The target is the ribonuclease P protein component of Thermacetogenium phaeum.

Target sequence: MLRKELRLRKNADFKNVYENGRSVAGRYVSIYYIKRGDQKGTRIGIVAGKKVGGAVTRNRVKRVLREILSHYQDLLCEEHDIVVVARKRLLTAEFHKISADVGNILKGCGLLKGM

Starting antibody Fv, each chain numbered sequentially: VH: EVQLVQSGAEVKKPGASVKVSCKASGYTFEISFTYWVRQAPGQGLEWIGEIFELEYKINFNEKFKSRATLTVDTSTSTAYLELSSLRSEDTAVYYCARLLRQTYWGQGTLVTVSS VL: DIQMTQSPSSLSASVGDRVTITCKASQNVSKYLAWFQQKPGKAPKGLIRSASVLNSGVPSRFSGSGSGTDFTLTISSLQPEDFATYYCQQYVDDPLTFGQGTKVEIK

Predicted starting complex, target first:
Amino acid sequence: MLRKELRLRKNADFKNVYENGRSVAGRYVSIYYIKRGDQKGTRIGIVAGKKVGGAVTRNRVKRVLREILSHYQDLLCEEHDIVVVARKRLLTAEFHKISADVGNILKGCGLLKGM
Amino acid sequence: EVQLVQSGAEVKKPGASVKVSCKASGYTFEISFTYWVRQAPGQGLEWIGEIFELEYKINFNEKFKSRATLTVDTSTSTAYLELSSLRSEDTAVYYCARLLRQTYWGQGTLVTVSS
Amino acid sequence: DIQMTQSPSSLSASVGDRVTITCKASQNVSKYLAWFQQKPGKAPKGLIRSASVLNSGVPSRFSGSGSGTDFTLTISSLQPEDFATYYCQQYVDDPLTFGQGTKVEIK
């Protein structure tokens, strides 16, 4: 599971990623990110909007994404804030396809250590 | 170009409610915050609250929490502020502001509360 | 609550002058500070976000600097259309708060 200390929570931090960061749209997720440059660890936010479904569905989607992101949490470059936004198409996708989409975006953005 | 268009001026009696709308045109974001701010005649700006539209997460200035309701209709890109139990000191121009990669402001809605 | 204090409360300046407005926060707000311009009878307009990032469509004569508790808005060469009231705003913690405003009058 994605560790709690790695979770982005404050609204101000989400706004900073949105205002000043970059974004990449994948098939199942969109990923927003910014380098803070503060020599502190990377933090991850997960968003599932109401277009994804009701509360039960949104919580299930967030759980899937936390599981996927837990595989990357020690591989992420430091000093970033990252927001992963679920797309509605995620609901019908196999876990491995969602995981590949996330991984491809993280790699393509240079967010993974060492490669 | 992003534009925010608010509903027209309102005249209300004490104890009534008012609902102000704020429609965005020209763009739709996956991550969006809507703020509500008011300005009494000859006074500065006062934050009422905000809504994170994708997850319906609402934060209020405590002063308004018992009387204010914030909603959004993402299908029409319209946000709403409802303020109940109006008093004469609620007479102000009510502004919406929306974070759509940067902050955009509506033209304002004058709400006059008088006997 | 985080209090935002602007200085000066008002000023008069000539076209072409360099104008500097300061904003002090009662607590550390990091870089989460915005500047707004408001002309009489008009809605506020966002100028600067994240302390120093110029919003789209804002003239390059406007600039912002600072971090933590001390912030500055600078107009490098004042123009007649810059007559307005300027507000700083912190957005690090609820309630979001504005400075009291600085009125800039052009002689």
């Amino acid at each position: 599971m994605l560790r709690k200390e790695l979770r982005l929570r404050k609204n101000a931090d989400f706004k900073n990623v949105y205002e000043n960061g970059r974004s990449v749209a994948g098939r199942y997720v969109s990923i927003y990110y910014i380098k803070r440059g503060d020599q502190k660890g990377t933090r991850i936010g997960i968003v599932a909007g109401k277009k994804v479904g009701g509360a039960v569905t949104r919580n299930r989607v967030k759980r899937v994404l936390r599981e996927i992101l837990s595989h990357y949490q020690d591989l992420l470059c430091e000093e970033h804030d990252i927001v992963v936004v679920a797309r509605k198409r995620l609901l019908t996708a196999e876990f491995h396809k969602i995981s590949a989409d996330v991984g491809n975006i993280l790699k393509g953005c240079g967010l993974l250590k060492g490669m | 170009e992003v534009q925010l268009v608010q509903s027209g001026a309102e005249v209300k009696k004490p104890g009534a409610s008012v609902k102000v709308s704020c429609k965005a045109s020209g763009y739709t974001f996956e991550i969006s915050f809507t703020y509500w701010v008011r300005q009494a005649p000859g006074q500065g700006l006062e934050w009422i609250g905000e809504i994170f539209e994708l997850e319906y997460k609402i934060n209020f200035n405590e002063k308004f929490k018992s009387r204010a309701t914030l909603t959004v209709d993402t299908s029409t890109s319209t946000a709403y502020l409802e303020l109940s139990s109006l008093r004469s000191e609620d007479t102000a121009v009510y502004y919406c502001a929306r974070l759509l990669r940067q902050t955009y402001w509506g033209q304002g809605t004058l709400v006059t509360v008088s006997s | 609550d985080i209090q935002m204090t602007q200085s000066p409360s008002s000023l008069s300046a000539s076209v072409g002058d360099r104008v500097t407005i300061t904003c002090k926060a009662s607590q550390n707000v990091s870089k989460y500070l915005a500047w707004f311009q408001q002309k009489p009878g008009k809605a506020p307009k966002g100028l600067i976000r994240s302390a120093s990032v110029l919003n789209s469509g804002v003239p390059s004569r406007f600039s912002g600097s600072g971090s933590g508790t001390d912030f500055t808005l600078t107009i490098s060469s004042l123009q007649p259309e810059d007559f307005a009231t300027y507000y700083c705003q912190q957005y690090v913690d609820d309630p979001l708060t504005f400075g009291q405003g600085t009125k800039v009058e052009i002689k």

Every structure and binding effect described here is predicted by computation rather than measured.

## Candidate 1

VH Tyr56 rests against target Lys50, while VL Lys31 has no stable target contact. What do VH Y56G and VL K31F do?

Result: The candidate scores above the starting design and becomes the reference. Gly56 only grazes Lys50, and Phe31 finds no steady partner. The tyrosine seems dispensable, but the contacts leave the gain unexplained.

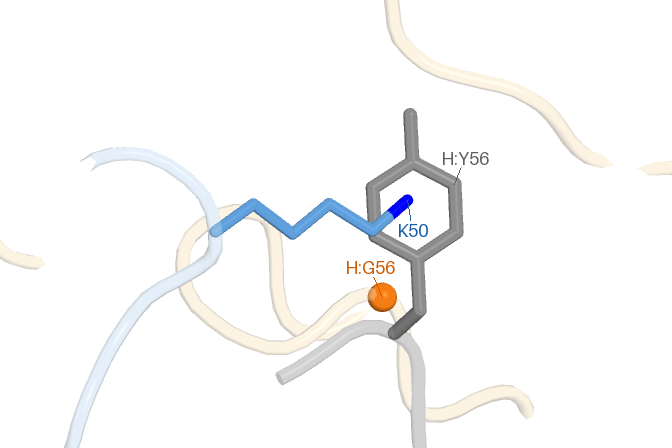
VH Y56G beside target Lys50, with the old side chain gray, the new orange and the target blue. Throughout, dashed lines are the polar contacts of just the one model drawn; the discussion ignores those that don't recur across predictions.

## Candidate 2

VH Glu50 hydrogen-bonds to target Asn11 and forms a salt bridge with Lys15. VH Arg101 brushes target Tyr18 and Glu19. How do VH E50D and R101N fare?

Result: They score far below the reference, and the binder cannot be placed reliably. Aspartate may be too short to serve both partners, though either change could be responsible.

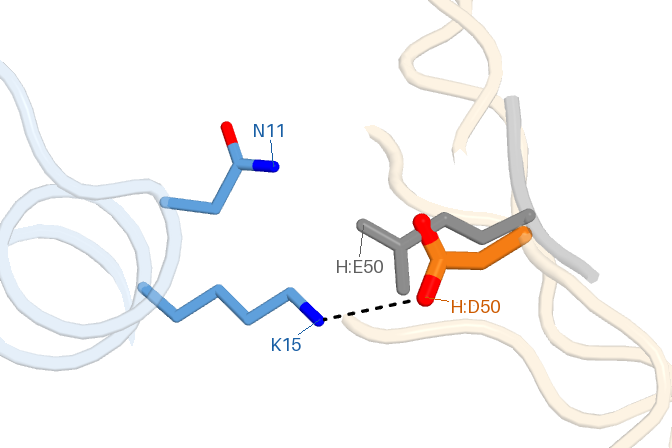
VH E50D with target Asn11 and Lys15.

## Candidate 3

VH Leu54 packs against target Val47 and Gly49 and shares a backbone hydrogen bond with Lys50. VH Leu99 lies against target Lys15 and Glu19. What follows from VH L54Y and L99R?

Result: By the score, this candidate is far inferior. Tyr54 adds target Val85 and a bond to the Ala86 backbone but loses the Lys50 bond. Arg99 keeps only Glu19, and VH Glu50 releases target Asn11. Extra bulk, or positive charge near Lys15, may shift the fit.

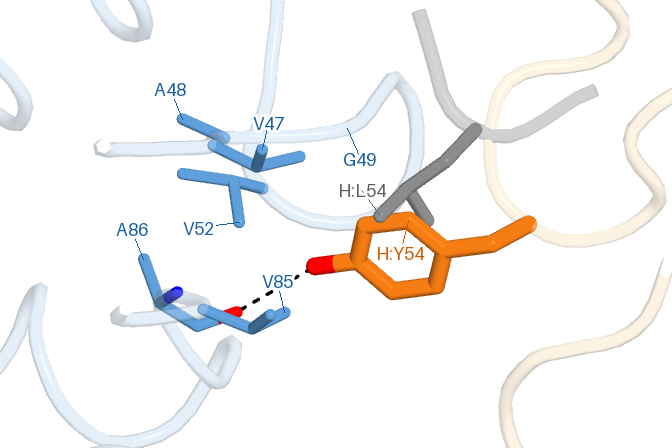
VH L54Y with target Val47, Gly49, Val85 and Ala86.

## Candidate 4

VH Phe52 sits against target Tyr18 and Val47, and VH Gly56 skims target Lys50. How do VH F52L and G56S compare with the reference?

Result: The pair scores far below it. Ser56 packs against Lys50, but Leu52 has no lasting contact, and VL Asp93 loses its salt bridge to target Lys10. Leucine probably cannot span the hydrophobic surface that the ring covers.

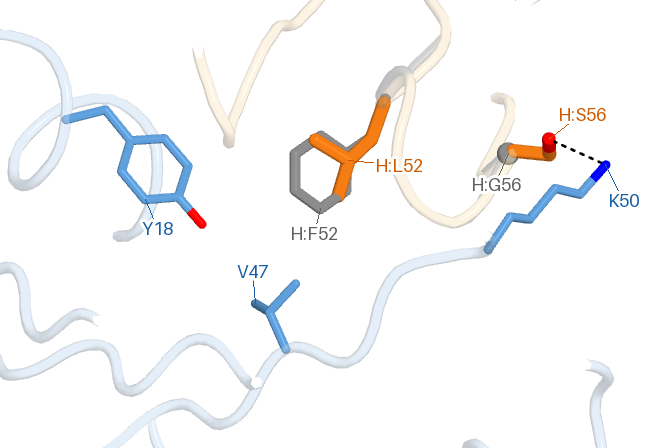
VH F52L and G56S with target Tyr18, Val47 and Lys50.

## Candidate 5

VH Lys57 lightly touches target Asn11, while VH Leu99 covers target Lys15 and Glu19. What is the effect of VH K57S and L99N?

Result: The design is far inferior by the score. Ser57 has no steady contact, and Asn99 scarcely reaches Glu19. A polar amide likely suits the carbon stems of Lys15 and Glu19 less well than leucine.

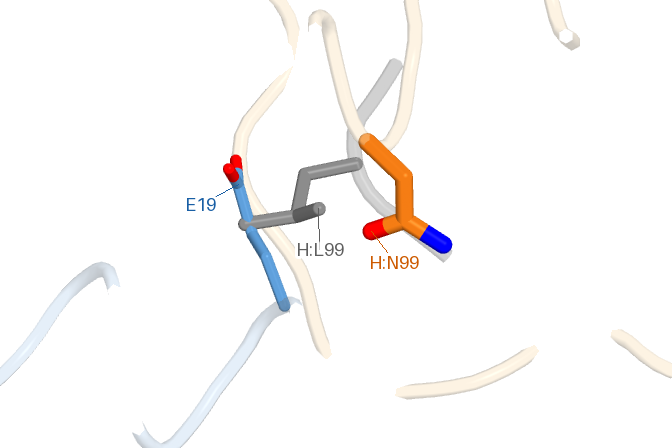
VH L99N near target Glu19, with the old binder overlaid on the new pose.

## Candidate 6

VH Phe33 packs against target Lys15 and Tyr18. VH Leu54 contacts target Val47, Gly49 and the Lys50 backbone. What happens with VH F33W and L54I?

Result: This candidate scores above the reference and replaces it. Trp33 keeps both partners, adds target Phe14 and hydrogen-bonds to Asn11, while Ile54 preserves leucine's contacts. The broader ring plausibly helps, although neither change is tested alone.

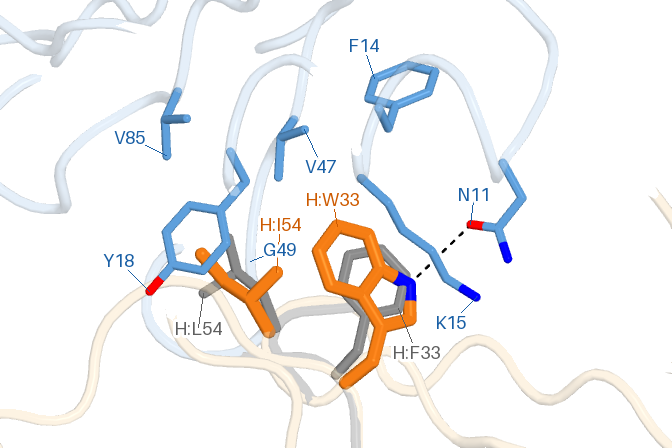
VH F33W and L54I with target Asn11, Phe14, Lys15, Tyr18, Val47 and Gly49.

## Candidate 7

VH Glu55 touches target Val47, bonds to the Ala48 backbone and pairs with Lys62. VL Tyr32 lies on target Ala12, Asp13 and Asn16, hydrogen-bonding to Asp13. Where do VH E55R and VL Y32F land?

Result: They score below the reference. Arg55 turns to target Phe14 and the Ile46 backbone, and VL Phe32 retains only Ala12. Reversing the charge beside Lys62 and removing the hydroxyl may both be costly.

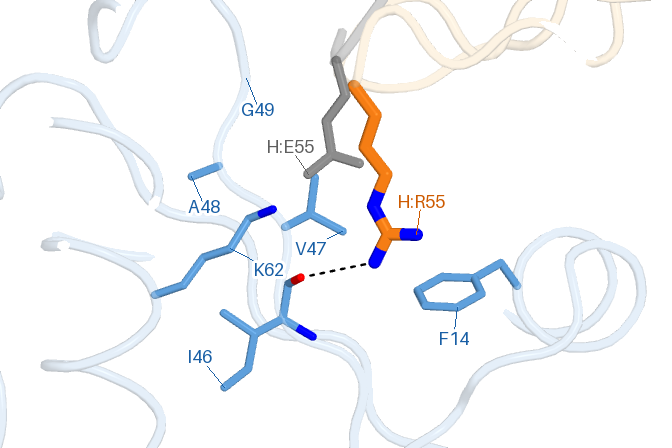
VH E55R with target Phe14, Ile46, Val47, Ala48 and Lys62.

## Candidate 8

VL Val92 grazes target Lys10 and Ala12, and VL Asp94 has no regular target partner. What comes of VL V92N and D94N?

Result: Superior by the score, this becomes the reference. Asn92 hydrogen-bonds to Lys10, Asn94 remains unengaged, and VH Trp33 loses its bond to target Asn11. An amide seems to suit the lysine better than valine does, though removing the Asp94 charge may also matter.

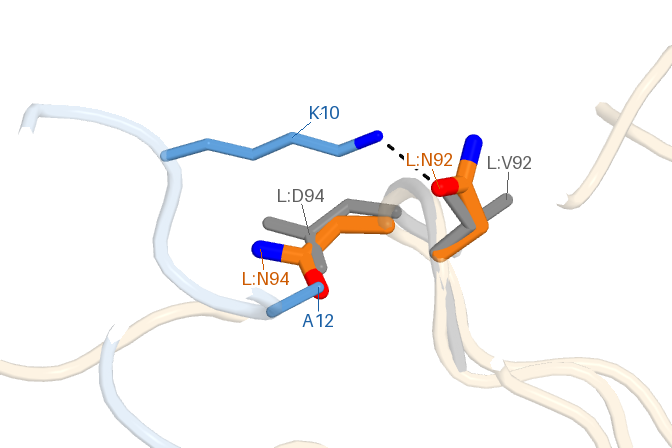
VL V92N and D94N with target Lys10 and Ala12.

## Candidate 9

VH Ile31 nestles against target Tyr18 and Tyr32, while VH Glu53 makes no steady contact. How does the design respond to VH I31F and E53V?

Result: It scores below the reference. Phe31 trades both tyrosines for target Val85, and Val53 has no stable partner. The ring may fit poorly in isoleucine's place, and a new salt bridge from VH Glu30 to target Lys51 apparently cannot compensate.

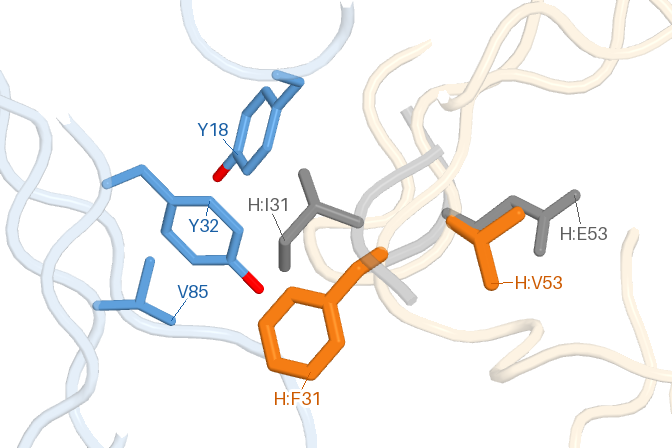
VH I31F and E53V with target Tyr18, Tyr32 and Val85.

## Candidate 10

VH Glu50 holds target Asn11 and Lys15, and VL Asn92 bonds to target Lys10. What do VH E50R and VL N92D bring?

Result: The candidate is far inferior by the score, with no dependable model of the complex. Repulsion between Arg50 and Lys15 is a likely cause, but there are no contacts to confirm it.

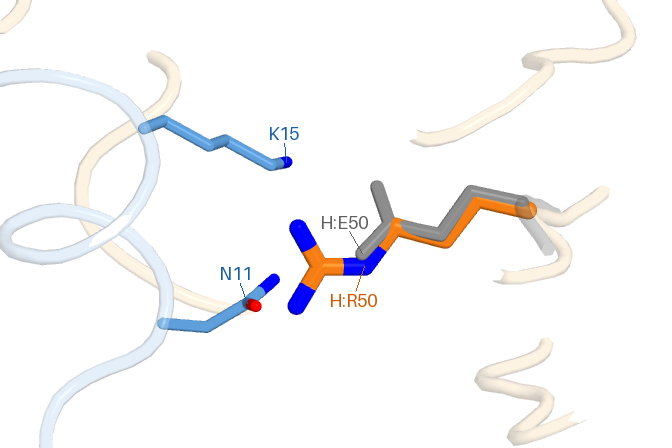
VH E50R with target Asn11 and Lys15, the variant overlaid on the earlier design's pose.

## Candidate 11

VL Tyr32 hydrogen-bonds to target Asp13, as VL Asn92 does to target Lys10. How do VL Y32F and N92V perform?

Result: Together they score far below the reference. Phe32 still meets target Ala12 and Asn16 but loses Asp13, and Val92 merely brushes Ala12. Neither new side chain can hydrogen-bond, suggesting that this charged patch favors polar partners.

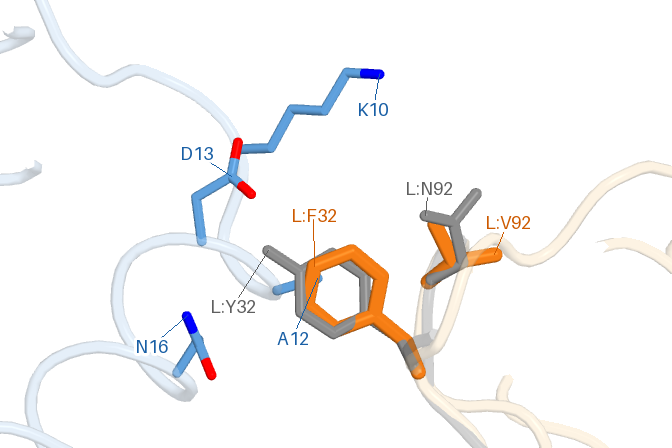
VL Y32F and N92V with target Lys10, Ala12, Asp13 and Asn16.

## Candidate 12

VH Glu50 engages target Asn11 and Lys15, while VL Tyr91 hydrogen-bonds to target Glu19. What is the outcome of VH E50G and VL Y91R?

Result: The score falls far below that of the reference. Arg91 forms a salt bridge with Glu19, but Gly50 loses both partners. The new ion pair probably cannot make up for the missing glutamate.

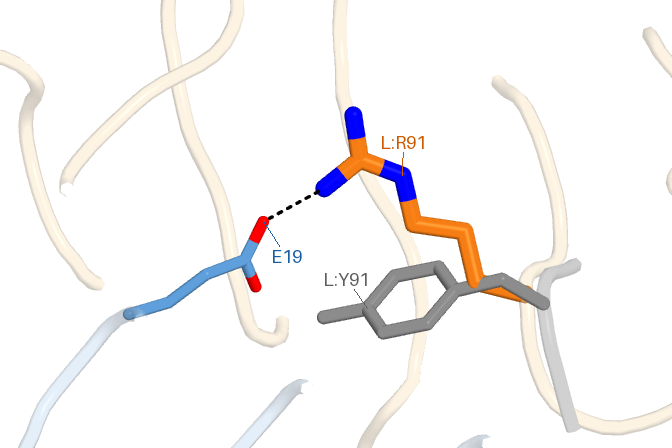
VL Y91R with target Glu19.

## Candidate 13

VL Asp93 now only skims target Lys10, and VH Glu50 still bonds to target Asn11 and Lys15. What if VH E50D accompanies VL D93S?

Result: The combination is inferior by the score. Asp50 loses Asn11 and hardly reaches Lys15, Ser93 has no steady contact, and VL Tyr91 loses its bond to target Glu19. The acid's length appears to matter as well as its charge.

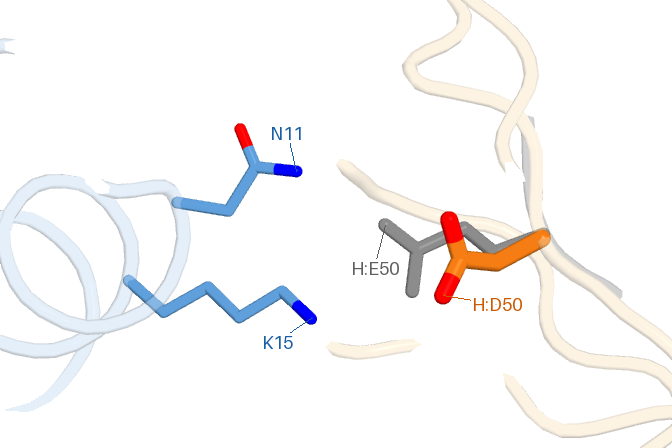
VH E50D beside target Asn11 and Lys15.

## Candidate 14

VH Glu50 and Leu99 share target Lys15, also contacting target Asn11 and Glu19 respectively. How do VH E50D and L99F score?

Result: They come in far below the reference. Asp50 keeps the salt bridge but loses Asn11, and Phe99 only grazes Glu19. VH Tyr35 switches its hydrogen bond from Lys15 to Glu19, and VH Phe52 leaves target Val47. A shorter acid and a bulkier ring may together displace the binder.

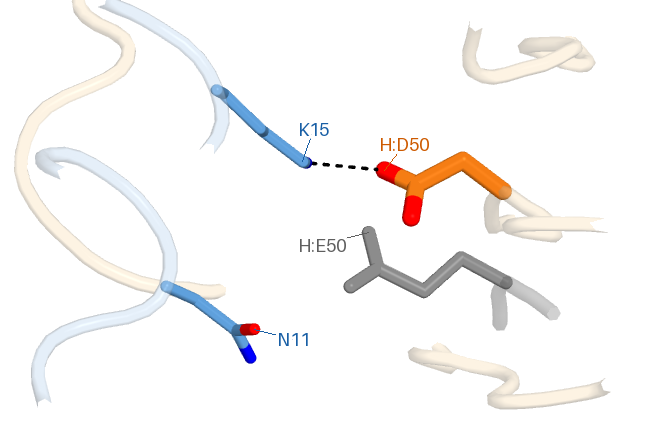
VH E50D near target Asn11 and Lys15.

## Candidate 15

In the reference, VH Arg101 hydrogen-bonds to the target backbone at Tyr18 and Gly21, and VL Val53 brushes target Asn20. What do VH R101K and VL V53I yield?

Result: The candidate scores about level with the reference, which stays. Lys101 keeps only the Gly21 bond, and Ile53 touches Asn20 just as lightly. Both conservative changes seem tolerated.

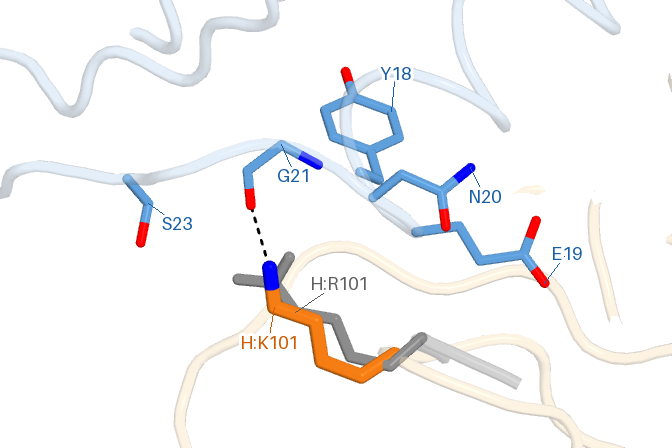
VH R101K with target Tyr18, Glu19, Asn20, Gly21 and Ser23.

## What the predictions favor

The best design is candidate 8, which scores far above the start. It carries VH F33W, L54I and Y56G with VL K31F, V92N and D94N.

Final sequence: VH: EVQLVQSGAEVKKPGASVKVSCKASGYTFEISWTYWVRQAPGQGLEWIGEIFEIEGKINFNEKFKSRATLTVDTSTSTAYLELSSLRSEDTAVYYCARLLRQTYWGQGTLVTVSS VL: DIQMTQSPSSLSASVGDRVTITCKASQNVSFYLAWFQQKPGKAPKGLIRSASVLNSGVPSRFSGSGSGTDFTLTISSLQPEDFATYYCQQYNDNPLTFGQGTKVEIK

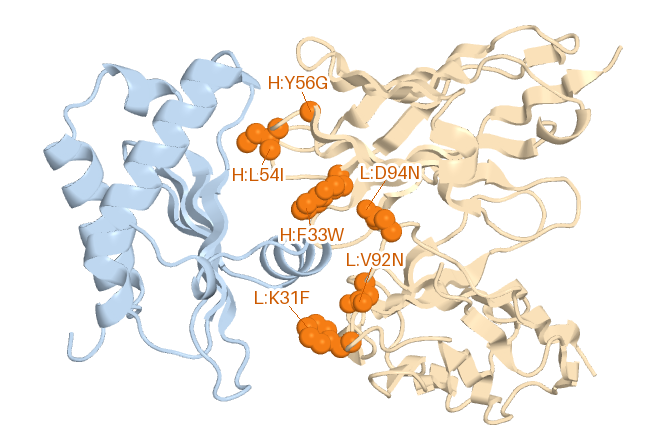
The final complex, target pale blue and binder pale orange, with side chains that differ from the start as orange spheres.

Because changes come in pairs, individual preferences are inferred. Around target Lys15, the predictions favor the reach and negative charge of VH Glu50, a hydrogen bond from VH Tyr35, and nonpolar packing from VH Trp33 and Leu99. The surface around target Tyr18 and Val47 suits branched hydrophobic residues at VH 31 and 54 and an aromatic ring at VH 52.

Polar partners complete the modelled interface: VH Glu55 for target Lys62, a long basic side chain at VH 101 for the target Gly21 backbone, and VL Tyr32, Tyr91 and Asn92 for target Asp13, Glu19 and Lys10 respectively.

The predictions disfavor designs that shorten VH Glu50, put arginine near target Lys15 or Lys62, place rings at VH 31, 54 or 99, give up the packing of VH Phe52 or Leu99, or strip the hydrogen-bonding groups from VL 32 and 92.